The target is a HIT domain-containing protein from Chloroflexota, possibly one domain of the full protein: MSTKCIFCDIRDGIIESEIIFENDSCFVINDIEPKASIHMLVIPKKHVNLITEFSNIDFDIFNDLFKAISSCSKISNINSSGYRVSINQGKNSGQMVDHLHLHLLGGNQLGEMV

The starting binder is an antibody Fv, heavy chain (HC) then light chain (LC), each numbered sequentially from its first residue: VH: QVQLVESGPGLVQPSQSLSITCTVSGFSLTDYALHWVRQSPGKGLEWLGVIGRGGSTAYNAAFISRLSITKDNSKSQVFFKMNSLQPNDTAVYYCDRMYPSPNEPPYWGQGTLVTVSA VL: DVLMTQSPLSLPVSLGDQASISCRSSQTLLNFQGLTFLEWYLQKPGQSPKLLIYKVSNRYYGVPDRFSGSGSGTDFTLKISRVEAEDLGVYYCFQKSHHPRTFGGGTKLEIK

A model of the two together, with the target as the first chain:
């Protein structure tokens, strides 16, 4: 019986996936429906979701998430050409998985913010 | 050095429960998923289930009603329990270490033979 | 469940021969991400299976280049260009694309 969270199942090795990068607090995978030539999801290992519900300790997660953003931008060669980081929270943002994840987008000219 | 050692009862009576402990060394259960596979002459290799490095579980549907996998990270032990054994459950039972990335190999234990008397 | 069918069940060879082993799945092994997780294992007597090929065609570290994997969708092949004595044993294909993970029935590579 798998969990109800796909990112937790990927983290745990329940669902087979190719993990591009990993550090102590997070892992990175390619988005299944990319919106740019580079489209990665940077995902904390801890199952957390809405930033508005974070405890003080939960905010420490962002340190490792942004370290992963820095490393993955260099690995994919978008650090000089430019990239966008976005976080979708809640229904109006289009969030589909209730587990915090940062989108790393780049590799081509990106569209407007909205 | 990575080791996985299965410890089981050897012989089980029909309708009884099977308990196998997989004791691991050389790595942490918080870093790797641990899978269970059995091998029998009649059905060959069968994947039974997994406990992920974060503690999530998934089971082969054929076994889900009678199989439970748990672990104790601090003891480096994974526990396999299967109820209601029958003679066709006679097999060698393996625990396997796998990383969440498919690019790393599994490490298999040596296996433990479980015989269910007819 | 995804049924994995191997052929032949037994493959007698002479040393130095080329060998070819087939594995067919009852449904496509493309997963929800468009990835194919098909593996090949060799099991020698008294040993647990050892990984040879992952993701259809990637040789695992230390596996000789006489082993090659190919295929897509539902049809997969393992080839051994020149069989050596250490290659004898039972070969299994294994899919991890779908739950539950499933093995093929095995192909015994043996001397004529």
């Amino acid at each position: 019986m798998s969990t109800k969270c796909i990112f937790c199942d990927i983290r745990d090795g329940i669902i087979e996936s190719e993990i591009i990068f990993e550090n102590d607090s997070c892992f990175v995978i390619n988005d299944i429906e990319p919106k740019a030539s580079i489209h990665m999801l940077v995902i904390p290992k801890k199952h957390v979701n809405l930033i508005t519900e974070f405890s003080n300790i939960d905010f420490d997660i962002f340190n490792d998430l942004f370290k992963a953003i820095s490393s993955c931008s260099k690995i994919s060669n978008i650090n000089s050409s430019g990239y966008r980081v976005s976080i979708n929270q809640g229904k109006n943002s289009g969030q589909m998985v209730d587990h915090l994840h940062l989108h790393l987008l780049g590799g081509n000219q990106l569209g407007e913010m909205v | 050095q990575v080791q996985l050692v299965e410890s089981g009862p050897g012989l089980v009576q029909p309708s009884q429960s099977l308990s196998i402990t997989c004791t691991v060394s050389g790595f942490s259960l918080t870093d790797y998923a641990l899978h269970w596979v059995r091998q029998s002459p009649g059905k060959g290799l069968e994947w039974l289930g997994v406990i992920g490095r974060g503690g999530s579980t998934a089971y082969n549907a054929a076994f889900i009603s009678r199989l439970s996998i748990t672990k104790d990270n601090s003891k480096s032990q994974v526990f396999f329990k299967m109820n209601s054994l029958q003679p066709n459950d006679t097999a060698v039972y393996y625990c396997d270490r796998m990383y969440p990335s498919p690019n790393e190999p599994p490490y298999w234990g040596q296996g433990t033979l479980v015989t269910v008397s007819a | 469940d995804v049924l994995m069918t191997q052929s032949p069940l037994s493959l007698p060879v002479s040393l130095g021969d080329q060998a070819s082993i087939s594995c067919r799945s009852s449904q496509t092994l493309l997963n929800f991400q468009g990835l194919t997780f098909l593996e090949w294992y060799l099991q020698k007597p008294g040993q647990s299976p050892k990984l040879l090929i992952y993701k259809v065609s990637n040789r695992y570290y230390g596996v000789p280049d006489r082993f090659s994997g190919s295929g897509s969708g539902t049809d997969f092949t393992l080839k051994i260009s020149r069989v050596e004595a250490e290659d004898l044993g039972v070969y299994y294909c294994f899919q991890k694309s779908h739950h539950p993970r499933t093995f093929g029935g095995g192909t015994k590579l043996e001397i004529k």

Every structure and every binding effect described here is computed; nothing has been measured in a laboratory.

What happens when the first candidate carries HC p.Ser56Thr/p.Pro100Glu? In the starting design, which is the first incumbent, Ser56 in CDR-H2 hydrogen-bonds to target Asp12 through both its backbone and its side chain. Pro100 in CDR-H3 rests against target Arg11 and Gly13.

Prediction: the modelled interface deteriorates sharply, and the incumbent stays. The model finds no trustworthy placement for either new residue, so their contacts cannot be read. Threonine keeps the hydroxyl but is bulkier, while glutamate brings a negative charge to a target surface rich in acids. Either could plausibly hurt, and the pair cannot be separated.

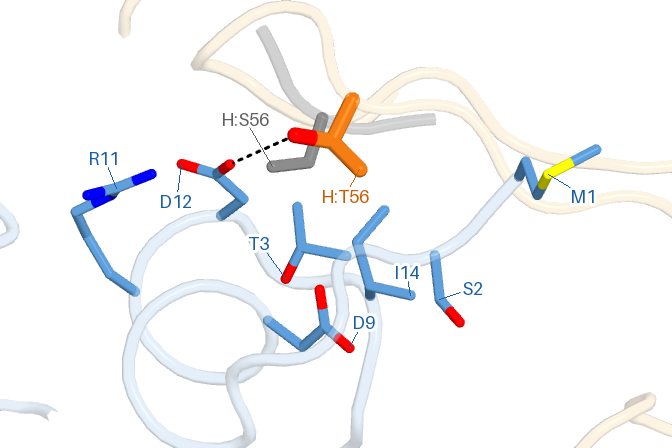
HC p.Ser56Thr near target Arg11, Asp12 and Ile14, with the old side chain in gray, the new one in orange and the target's residues in blue. Only one of the repeated predictions is pictured each time, with dashes for its possible hydrogen bonds; a bond that most other predictions lack is treated as absent in the text.

How does the interface respond to HC p.Gly55Arg/p.Tyr99Asn? Gly55, in CDR-H2, only grazes target Asp12. Tyr99, in CDR-H3, hydrogen-bonds to target Glu22.

Prediction: the modelled interface holds about level, so the incumbent is kept. Neither Arg55 nor Asn99 makes a lasting contact with the target, and neighboring HC Pro100 loses its packing on target Gly13. The likely inference is that the tyrosine's bond to Glu22 contributes little to the ranking, though a compensating effect from Arg55 cannot be excluded.

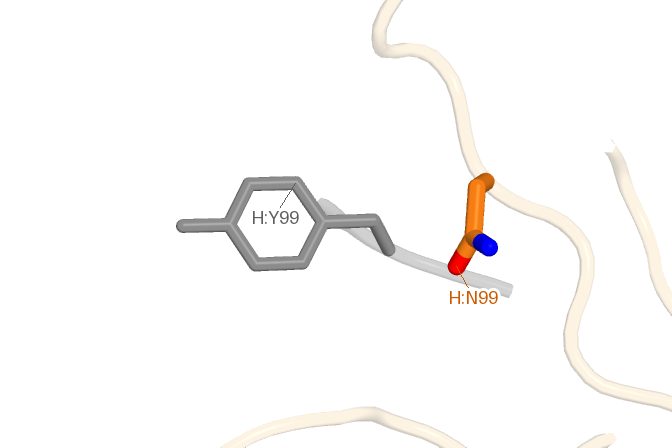
HC p.Tyr99Asn, with the old binder laid onto the new pose and no target residue close enough to be drawn.

What if the candidate combines HC p.Gly52Asp/p.Tyr99Phe? Gly52, in CDR-H2, lightly brushes target Asp12 and Ile14. Tyr99 is again the residue bonded to target Glu22, and phenylalanine keeps its ring while dropping the hydroxyl.

Prediction: a sharp deterioration of the modelled interface, with the incumbent unchanged. Neither new side chain is placed reliably. One reasonable inference is that Asp52 puts a negative charge beside the target's own Asp12, where like charges repel, but the trial does not isolate it from Phe99.

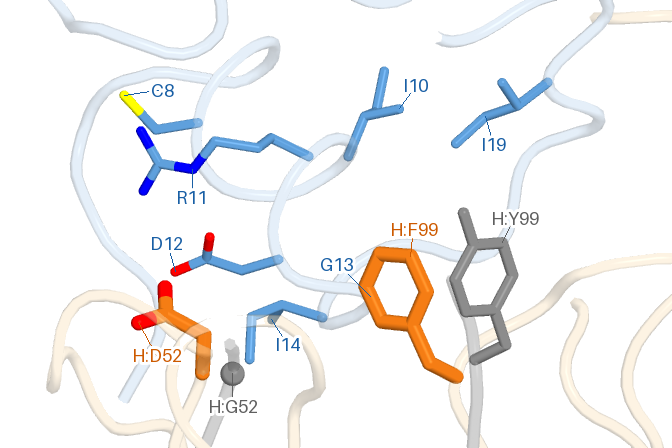
HC p.Gly52Asp and p.Tyr99Phe laid onto the earlier design's pose, near target Asp12, Gly13 and Ile14.

Turning to the light chain, what do LC p.Leu35Thr/p.Arg101Val do? Leu35, in CDR-L1, lies lightly against target Glu18. Arg101, in CDR-L3, forms a salt bridge with target Glu16, and its side chain also hydrogen-bonds to the backbone of target Gly13.

Prediction: the modelled interface deteriorates, and the incumbent remains in place. The new residues have no dependable pose. Valine can offer neither the charge nor the hydrogen bond of Arg101, which is a likely reason for the loss, although Thr35 may share in it.

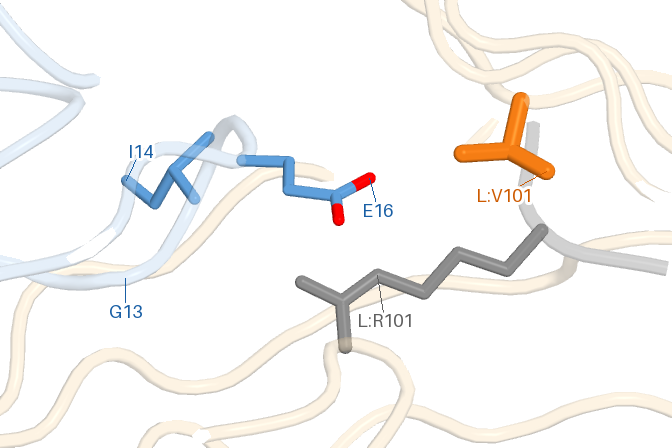
LC p.Arg101Val near target Gly13, Ile14 and Glu16.

Can the candidate with HC p.Val50Gln and LC p.Lys55Arg match the incumbent? Val50, in CDR-H2, packs on target Ile14. Lys55, in CDR-L2, forms a salt bridge with target Glu18.

Prediction: roughly no change in the modelled interface, so neither mutation is carried forward. Gln50 still packs on Ile14 and adds a side-chain hydrogen bond to the backbone of Gly13; Arg55 preserves the salt bridge. LC His99 gains contacts with Ile14, while HC Arg53 loses some of its hold on Asp12 and HC Tyr99 loses its bond to Glu22. The even result may reflect gains and losses that offset each other.

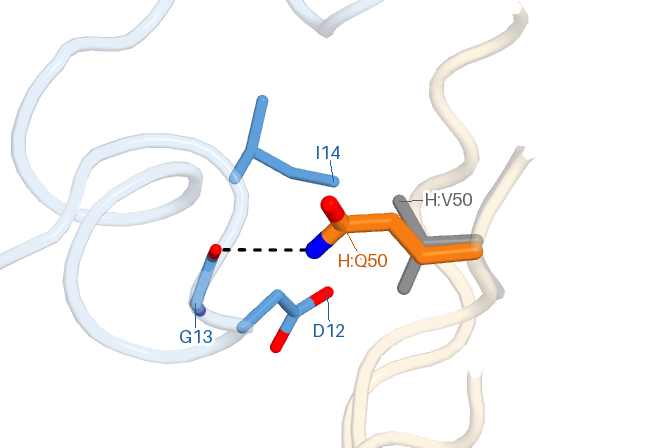
HC p.Val50Gln near target Asp12, Gly13 and Ile14.

What follows from two mutations away from the contact surface, HC p.Leu34Met and LC p.Leu29Val? Leu34 is in CDR-H1 and Leu29 in CDR-L1, and neither has a lasting contact with the target.

Prediction: the modelled interface improves, and this candidate becomes the new incumbent, carrying Met34 and Val29 forward. The new residues do not touch the target either. Instead, other light-chain residues gain contacts: the side chain of Asn31 hydrogen-bonds to the backbone of target Glu16, and His99 both bonds to the backbone of Ile14 and packs on it. A small shift in how the loops are supported is a possible cause, but the contacts do not prove it or say which mutation matters.

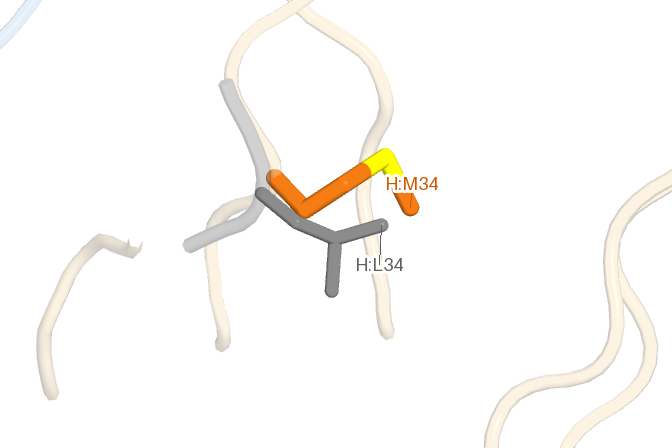
HC p.Leu34Met, with no target residue close enough to be drawn.

How does the new incumbent take HC p.Gly54Ser and LC p.Arg101Lys? Gly54, in CDR-H2, offers a backbone hydrogen bond to target Asp12. Arg101, in CDR-L3, now bonds through its side chain to the backbone of target Ile14 and keeps its salt bridge with Glu16.

Prediction: the modelled interface improves again, and both mutations enter the incumbent. Ser54 now reaches Asp12 with its side chain. Lys101 gives up the bond to Ile14 but keeps the salt bridge and packs on Glu16. A small polar group facing Asp12 and a retained positive charge facing Glu16 both fit their surroundings; their separate shares are unknown.

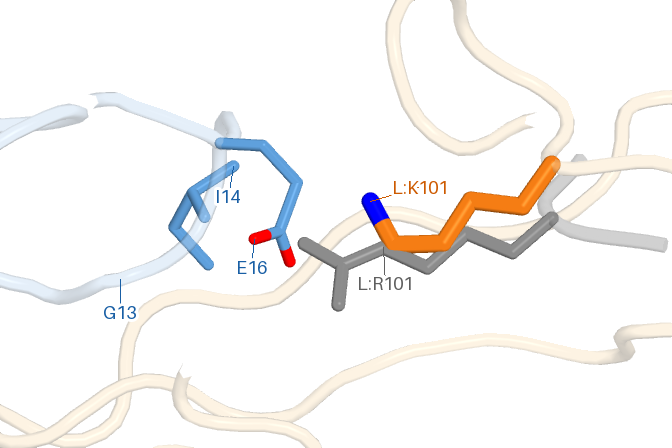
LC p.Arg101Lys near target Gly13, Ile14 and Glu16.

Does a greasy side chain suit the heavy-chain glycine, as in HC p.Gly52Ile/p.Tyr99Phe? Gly52 still only brushes target Asp12 and Ile14. Tyr99 has loosened its hold and now makes only slight contact with target Ile19 and Glu22.

Prediction: the modelled interface deteriorates sharply, and the incumbent stands. Neither residue settles into a pose that can be trusted. Since isoleucine is uncharged, repulsion cannot explain this result; added bulk at a tight glycine position is a simpler inference, with Phe99 again a possible contributor.

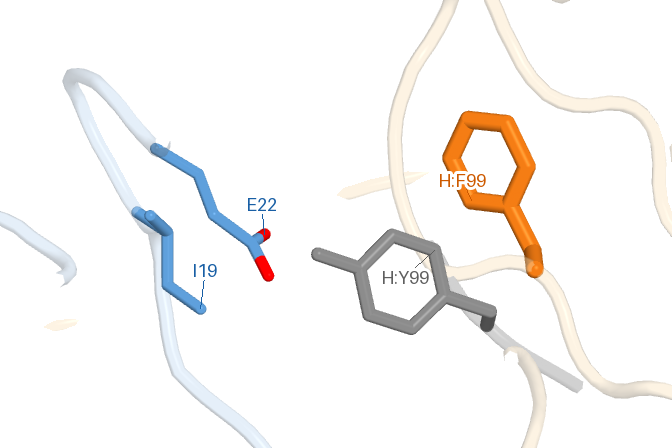
HC p.Tyr99Phe laid onto the earlier design's pose, near target Ile19 and Glu22.

What do HC p.Ser54Lys and LC p.His99Ile bring? Ser54, in CDR-H2, hydrogen-bonds to target Asp12. His99, in CDR-L3, packs on target Ile14 and bonds through its side chain to that residue's backbone.

Prediction: the modelled interface deteriorates, leaving the incumbent as it was. Lys54 packs against Arg11 and Asp12 without a salt bridge, and Ile99 merely skims Ile14 and Ile15. LC Lys101 also loses its packing on Glu16. Isoleucine's side chain cannot form the hydrogen bond that histidine made, which may account for part of the loss; Lys54, close to a positively charged arginine, may account for some too.

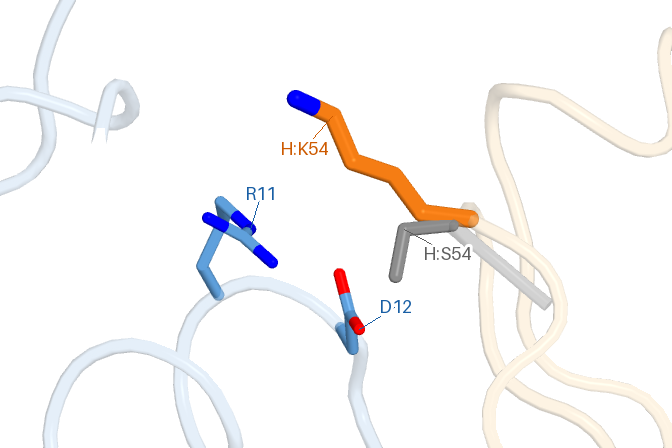
HC p.Ser54Lys near target Arg11 and Asp12.

And if the same loop carries HC p.Ser54Glu/p.Ser56Phe? Both serines, in CDR-H2, hydrogen-bond to target Asp12.

Prediction: a sharp deterioration in the modelled interface, and no change of incumbent. Glu54 packs on Arg11 and Asp12, but its negative charge sits close to that of Asp12. Phe56 makes only glancing contact with Thr3, Asp12 and Ile14. Across the interface, LC His99 lets go of Ile14 and LC Lys101 loses its salt bridge with Glu16. Repulsion between the two acids is a likely factor, though Phe56 may matter as well.

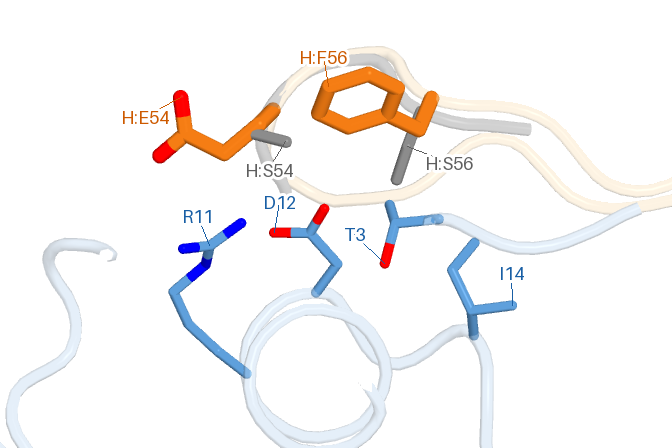
HC p.Ser54Glu and p.Ser56Phe near target Thr3, Arg11, Asp12 and Ile14.

What is the effect of HC p.Ala33Leu and LC p.Lys101Asn? Ala33, in CDR-H1, packs on target Gly13. Lys101, in CDR-L3, packs on target Glu16 and forms a salt bridge with it.

Prediction: the modelled interface deteriorates sharply, so the incumbent holds. The positions of both new residues are too uncertain to interpret. Leucine is much larger than alanine, and asparagine lacks lysine's charge, so both changes are plausible causes that this candidate cannot tell apart.

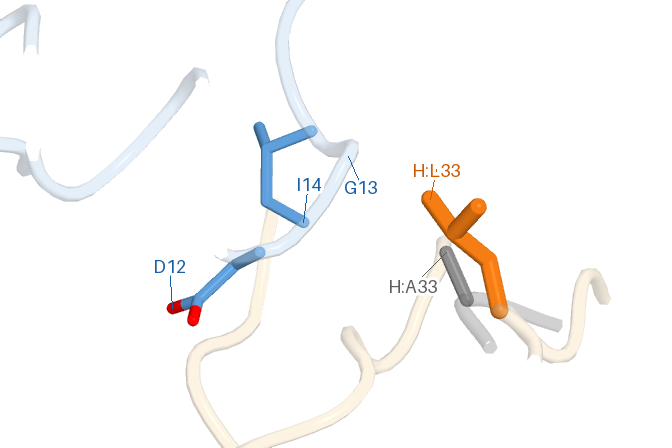
HC p.Ala33Leu near target Asp12, Gly13 and Ile14.

Could aromatic rings replace two light-chain lysines, as in LC p.Lys55His/p.Lys101Trp? Lys55, in CDR-L2, has its salt bridge with target Glu18, and Lys101, in CDR-L3, has its own with target Glu16.

Prediction: the modelled interface deteriorates, and the incumbent keeps its lysines. His55 has no lasting target contact, while Trp101 just grazes Ile14 and Glu16. Both salt bridges are gone, and this loss of charge pairing opposite two acids is the likeliest reason.

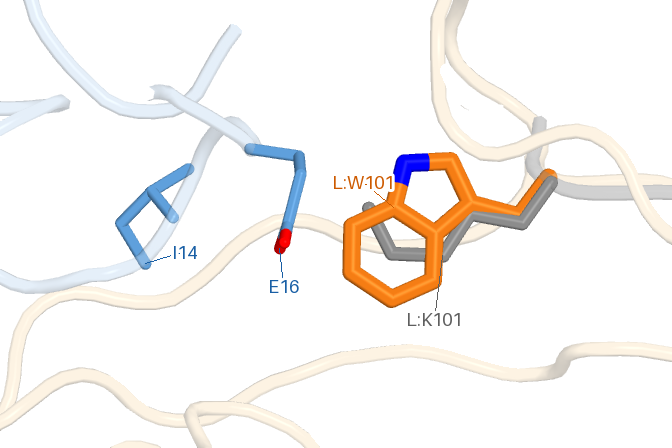
LC p.Lys101Trp near target Ile14 and Glu16.

How does HC p.Ser56Trp/p.Pro100Asp perform? Ser56, in CDR-H2, hydrogen-bonds to target Asp12. Pro100, in CDR-H3, now packs on target Glu16.

Prediction: sharp deterioration of the modelled interface, with the incumbent retained. Trp56 does find partners, packing on Thr3, Cys8 and Asp12, yet the ranking still falls. Asp100 makes no steady contact. An acid introduced near Glu16 would be expected to meet repulsion, while the large ring at position 56 may be costly in its own right; the two remain entangled.

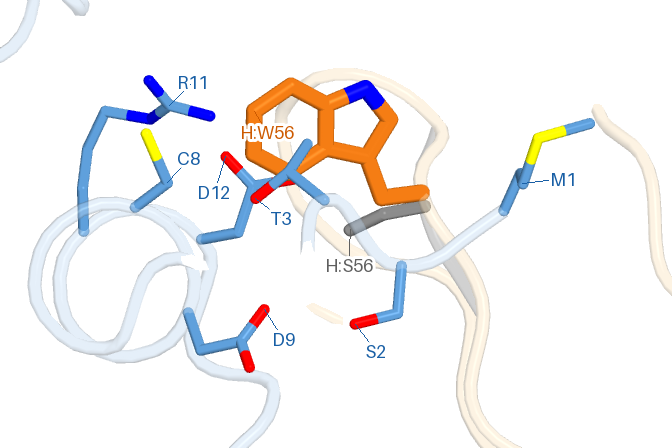
HC p.Ser56Trp near target Thr3, Cys8 and Asp12.

What changes with LC p.Gln33Tyr/p.Lys101Arg? Gln33, in CDR-L1, packs on target Ser17 and Ile32, and its side chain hydrogen-bonds to the backbone of Glu18. Lys101 keeps its packing and salt bridge with target Glu16.

Prediction: the modelled interface deteriorates, and the incumbent is unchanged. Tyr33 packs on Ile6, Ile10 and Ile32 but loses the bond to Glu18, and neighboring LC Phe32 loses its packing on Ile10 and Ile15. Arg101 retains the salt bridge and bonds to the backbone of Ile14. With charge preserved at position 101, the bulkier Tyr33 displacing its neighbor is a plausible cause, but not an isolated one.

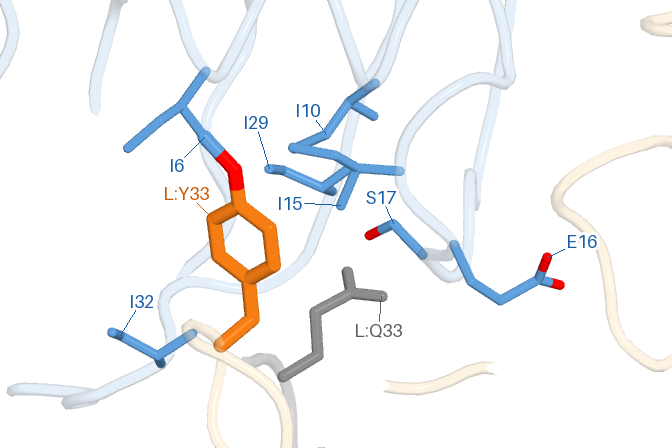
LC p.Gln33Tyr near target Ile6, Ile10, Glu16, Ser17 and Ile32.

What if a positive charge replaces the CDR-H2 glycine, in a candidate with HC p.Gly52Lys and LC p.Lys55Tyr? Gly52 lightly touches target Asp12 and Ile14; Lys55, in CDR-L2, is salt-bridged to target Glu18.

Prediction: the modelled interface deteriorates sharply, and the incumbent stays. Neither residue is modelled with confidence. Lysine's charge should suit nearby Asp12, so its size is the more likely problem at position 52, while Tyr55 gives up the charge opposite Glu18. How much each contributes is unresolved.

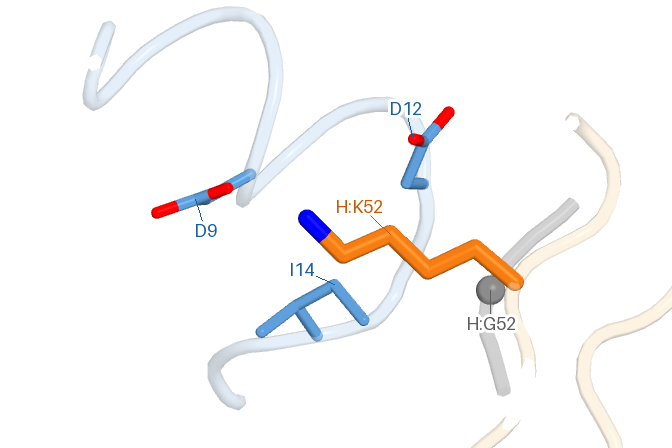
HC p.Gly52Lys laid onto the earlier design's pose, near target Asp9, Asp12 and Ile14.

How do HC p.Tyr99Leu and LC p.His99Asn fare together? Tyr99, in CDR-H3, touches target Ile19 and Glu22 only slightly. His99, in CDR-L3, packs on target Ile14 and hydrogen-bonds to its backbone.

Prediction: the modelled interface improves, and the candidate becomes the incumbent with both mutations. Asn99 keeps the side-chain bond to the backbone of Ile14, and Leu99 barely meets Glu16. Meanwhile, LC Gln33 loses its packing on Ile32 and LC Lys101 loses its contacts with Glu16. The listed contacts do not explain the gain; at most, they suggest that a smaller polar residue suffices beside Ile14.

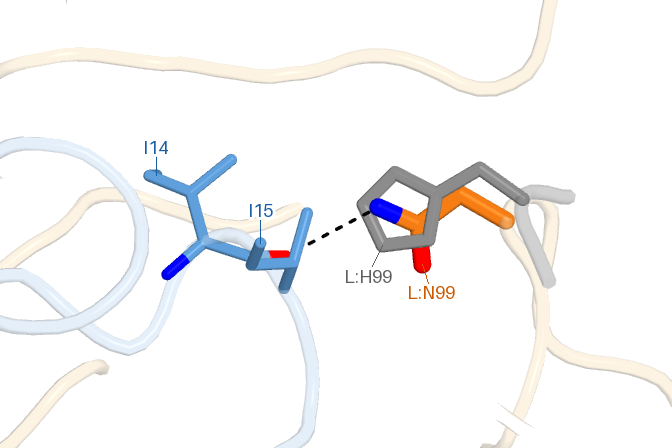
LC p.His99Asn near target Ile14 and Ile15.

Where do HC p.Ser56Val and LC p.Phe37Leu lead? Ser56 still hydrogen-bonds to target Asp12 from CDR-H2. Phe37, in CDR-L1, packs on target Glu16 and Ser17.

Prediction: the modelled interface deteriorates, and the incumbent is retained. Val56 packs on Ser2, Thr3 and Ile14 but cannot replace the hydrogen bond to Asp12. Leu37 keeps Glu16 and drops Ser17. LC Lys101 regains its contacts with Glu16, yet the ranking still falls. The lost polar contact and the smaller, non-aromatic side chain are both possible reasons.

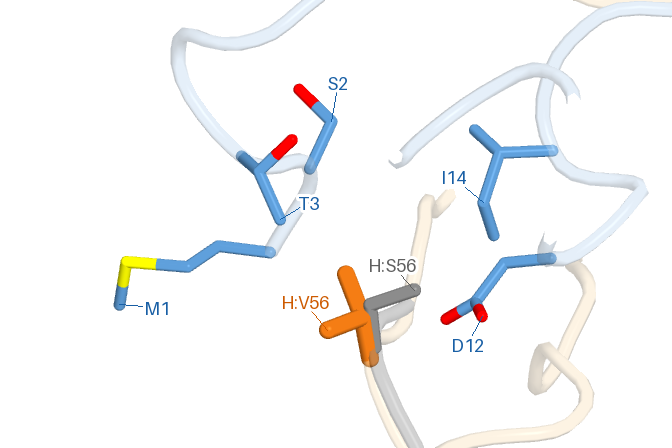
HC p.Ser56Val near target Ser2, Thr3, Asp12 and Ile14.

The overall best is therefore the candidate with HC p.Leu34Met/p.Gly54Ser/p.Tyr99Leu and LC p.Leu29Val/p.His99Asn/p.Arg101Lys, which is predicted to be far better than the start: VH: QVQLVESGPGLVQPSQSLSITCTVSGFSLTDYAMHWVRQSPGKGLEWLGVIGRSGSTAYNAAFISRLSITKDNSKSQVFFKMNSLQPNDTAVYYCDRMLPSPNEPPYWGQGTLVTVSA VL: DVLMTQSPLSLPVSLGDQASISCRSSQTVLNFQGLTFLEWYLQKPGQSPKLLIYKVSNRYYGVPDRFSGSGSGTDFTLKISRVEAEDLGVYYCFQKSHNPKTFGGGTKLEIK

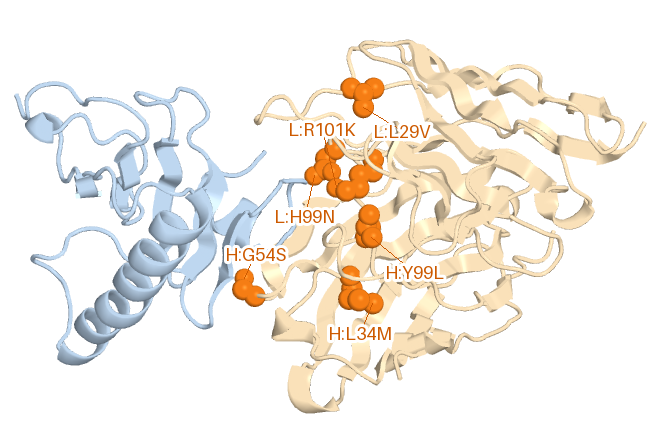
The whole final complex, with the target in pale blue, the binder in pale orange and the side chains that differ from the start as orange spheres.

What does this target want from a binder? The predictions favor a heavy chain that grips the stretch from Arg11 to Ile14 with small, well-matched residues. HC Arg53 anchors it by pairing with Asp12 and forming a salt bridge with Glu22. Serines at HC 54 and 56 suit Asp12: either charge at 54, and every larger residue tried at 56, comes with a loss. HC 52 is best left as glycine, since acidic, greasy and basic replacements all fail there, though never alone. HC 33 appears to favor a small residue against Gly13, and HC 100 is better without an acid. HC 50 accepts valine or glutamine at Ile14, while HC 99 does not need its tyrosine.

On the light chain, the predictions favor positive charge facing the target's acids. LC Lys96 pairs with Glu16 and LC Lys55 with Glu18, where arginine also serves but histidine and tyrosine coincide with losses. A basic residue at LC 101 looks preferable to valine, asparagine or tryptophan, even though its contact with Glu16 comes and goes. LC 99 calls for a polar side chain that can reach the backbone of Ile14, and LC Phe32 supplies greasy contact with Ile10, Ile15 and Ile32. Keeping LC Gln33 and Phe37 is the safer choice on this evidence.

Above all, avoid new acids near Asp12 and Glu16, and bulk where the heavy chain sits close. New packing does not guarantee a better ranking, and because the mutations came in pairs, most of these lessons are tendencies, not settled causes.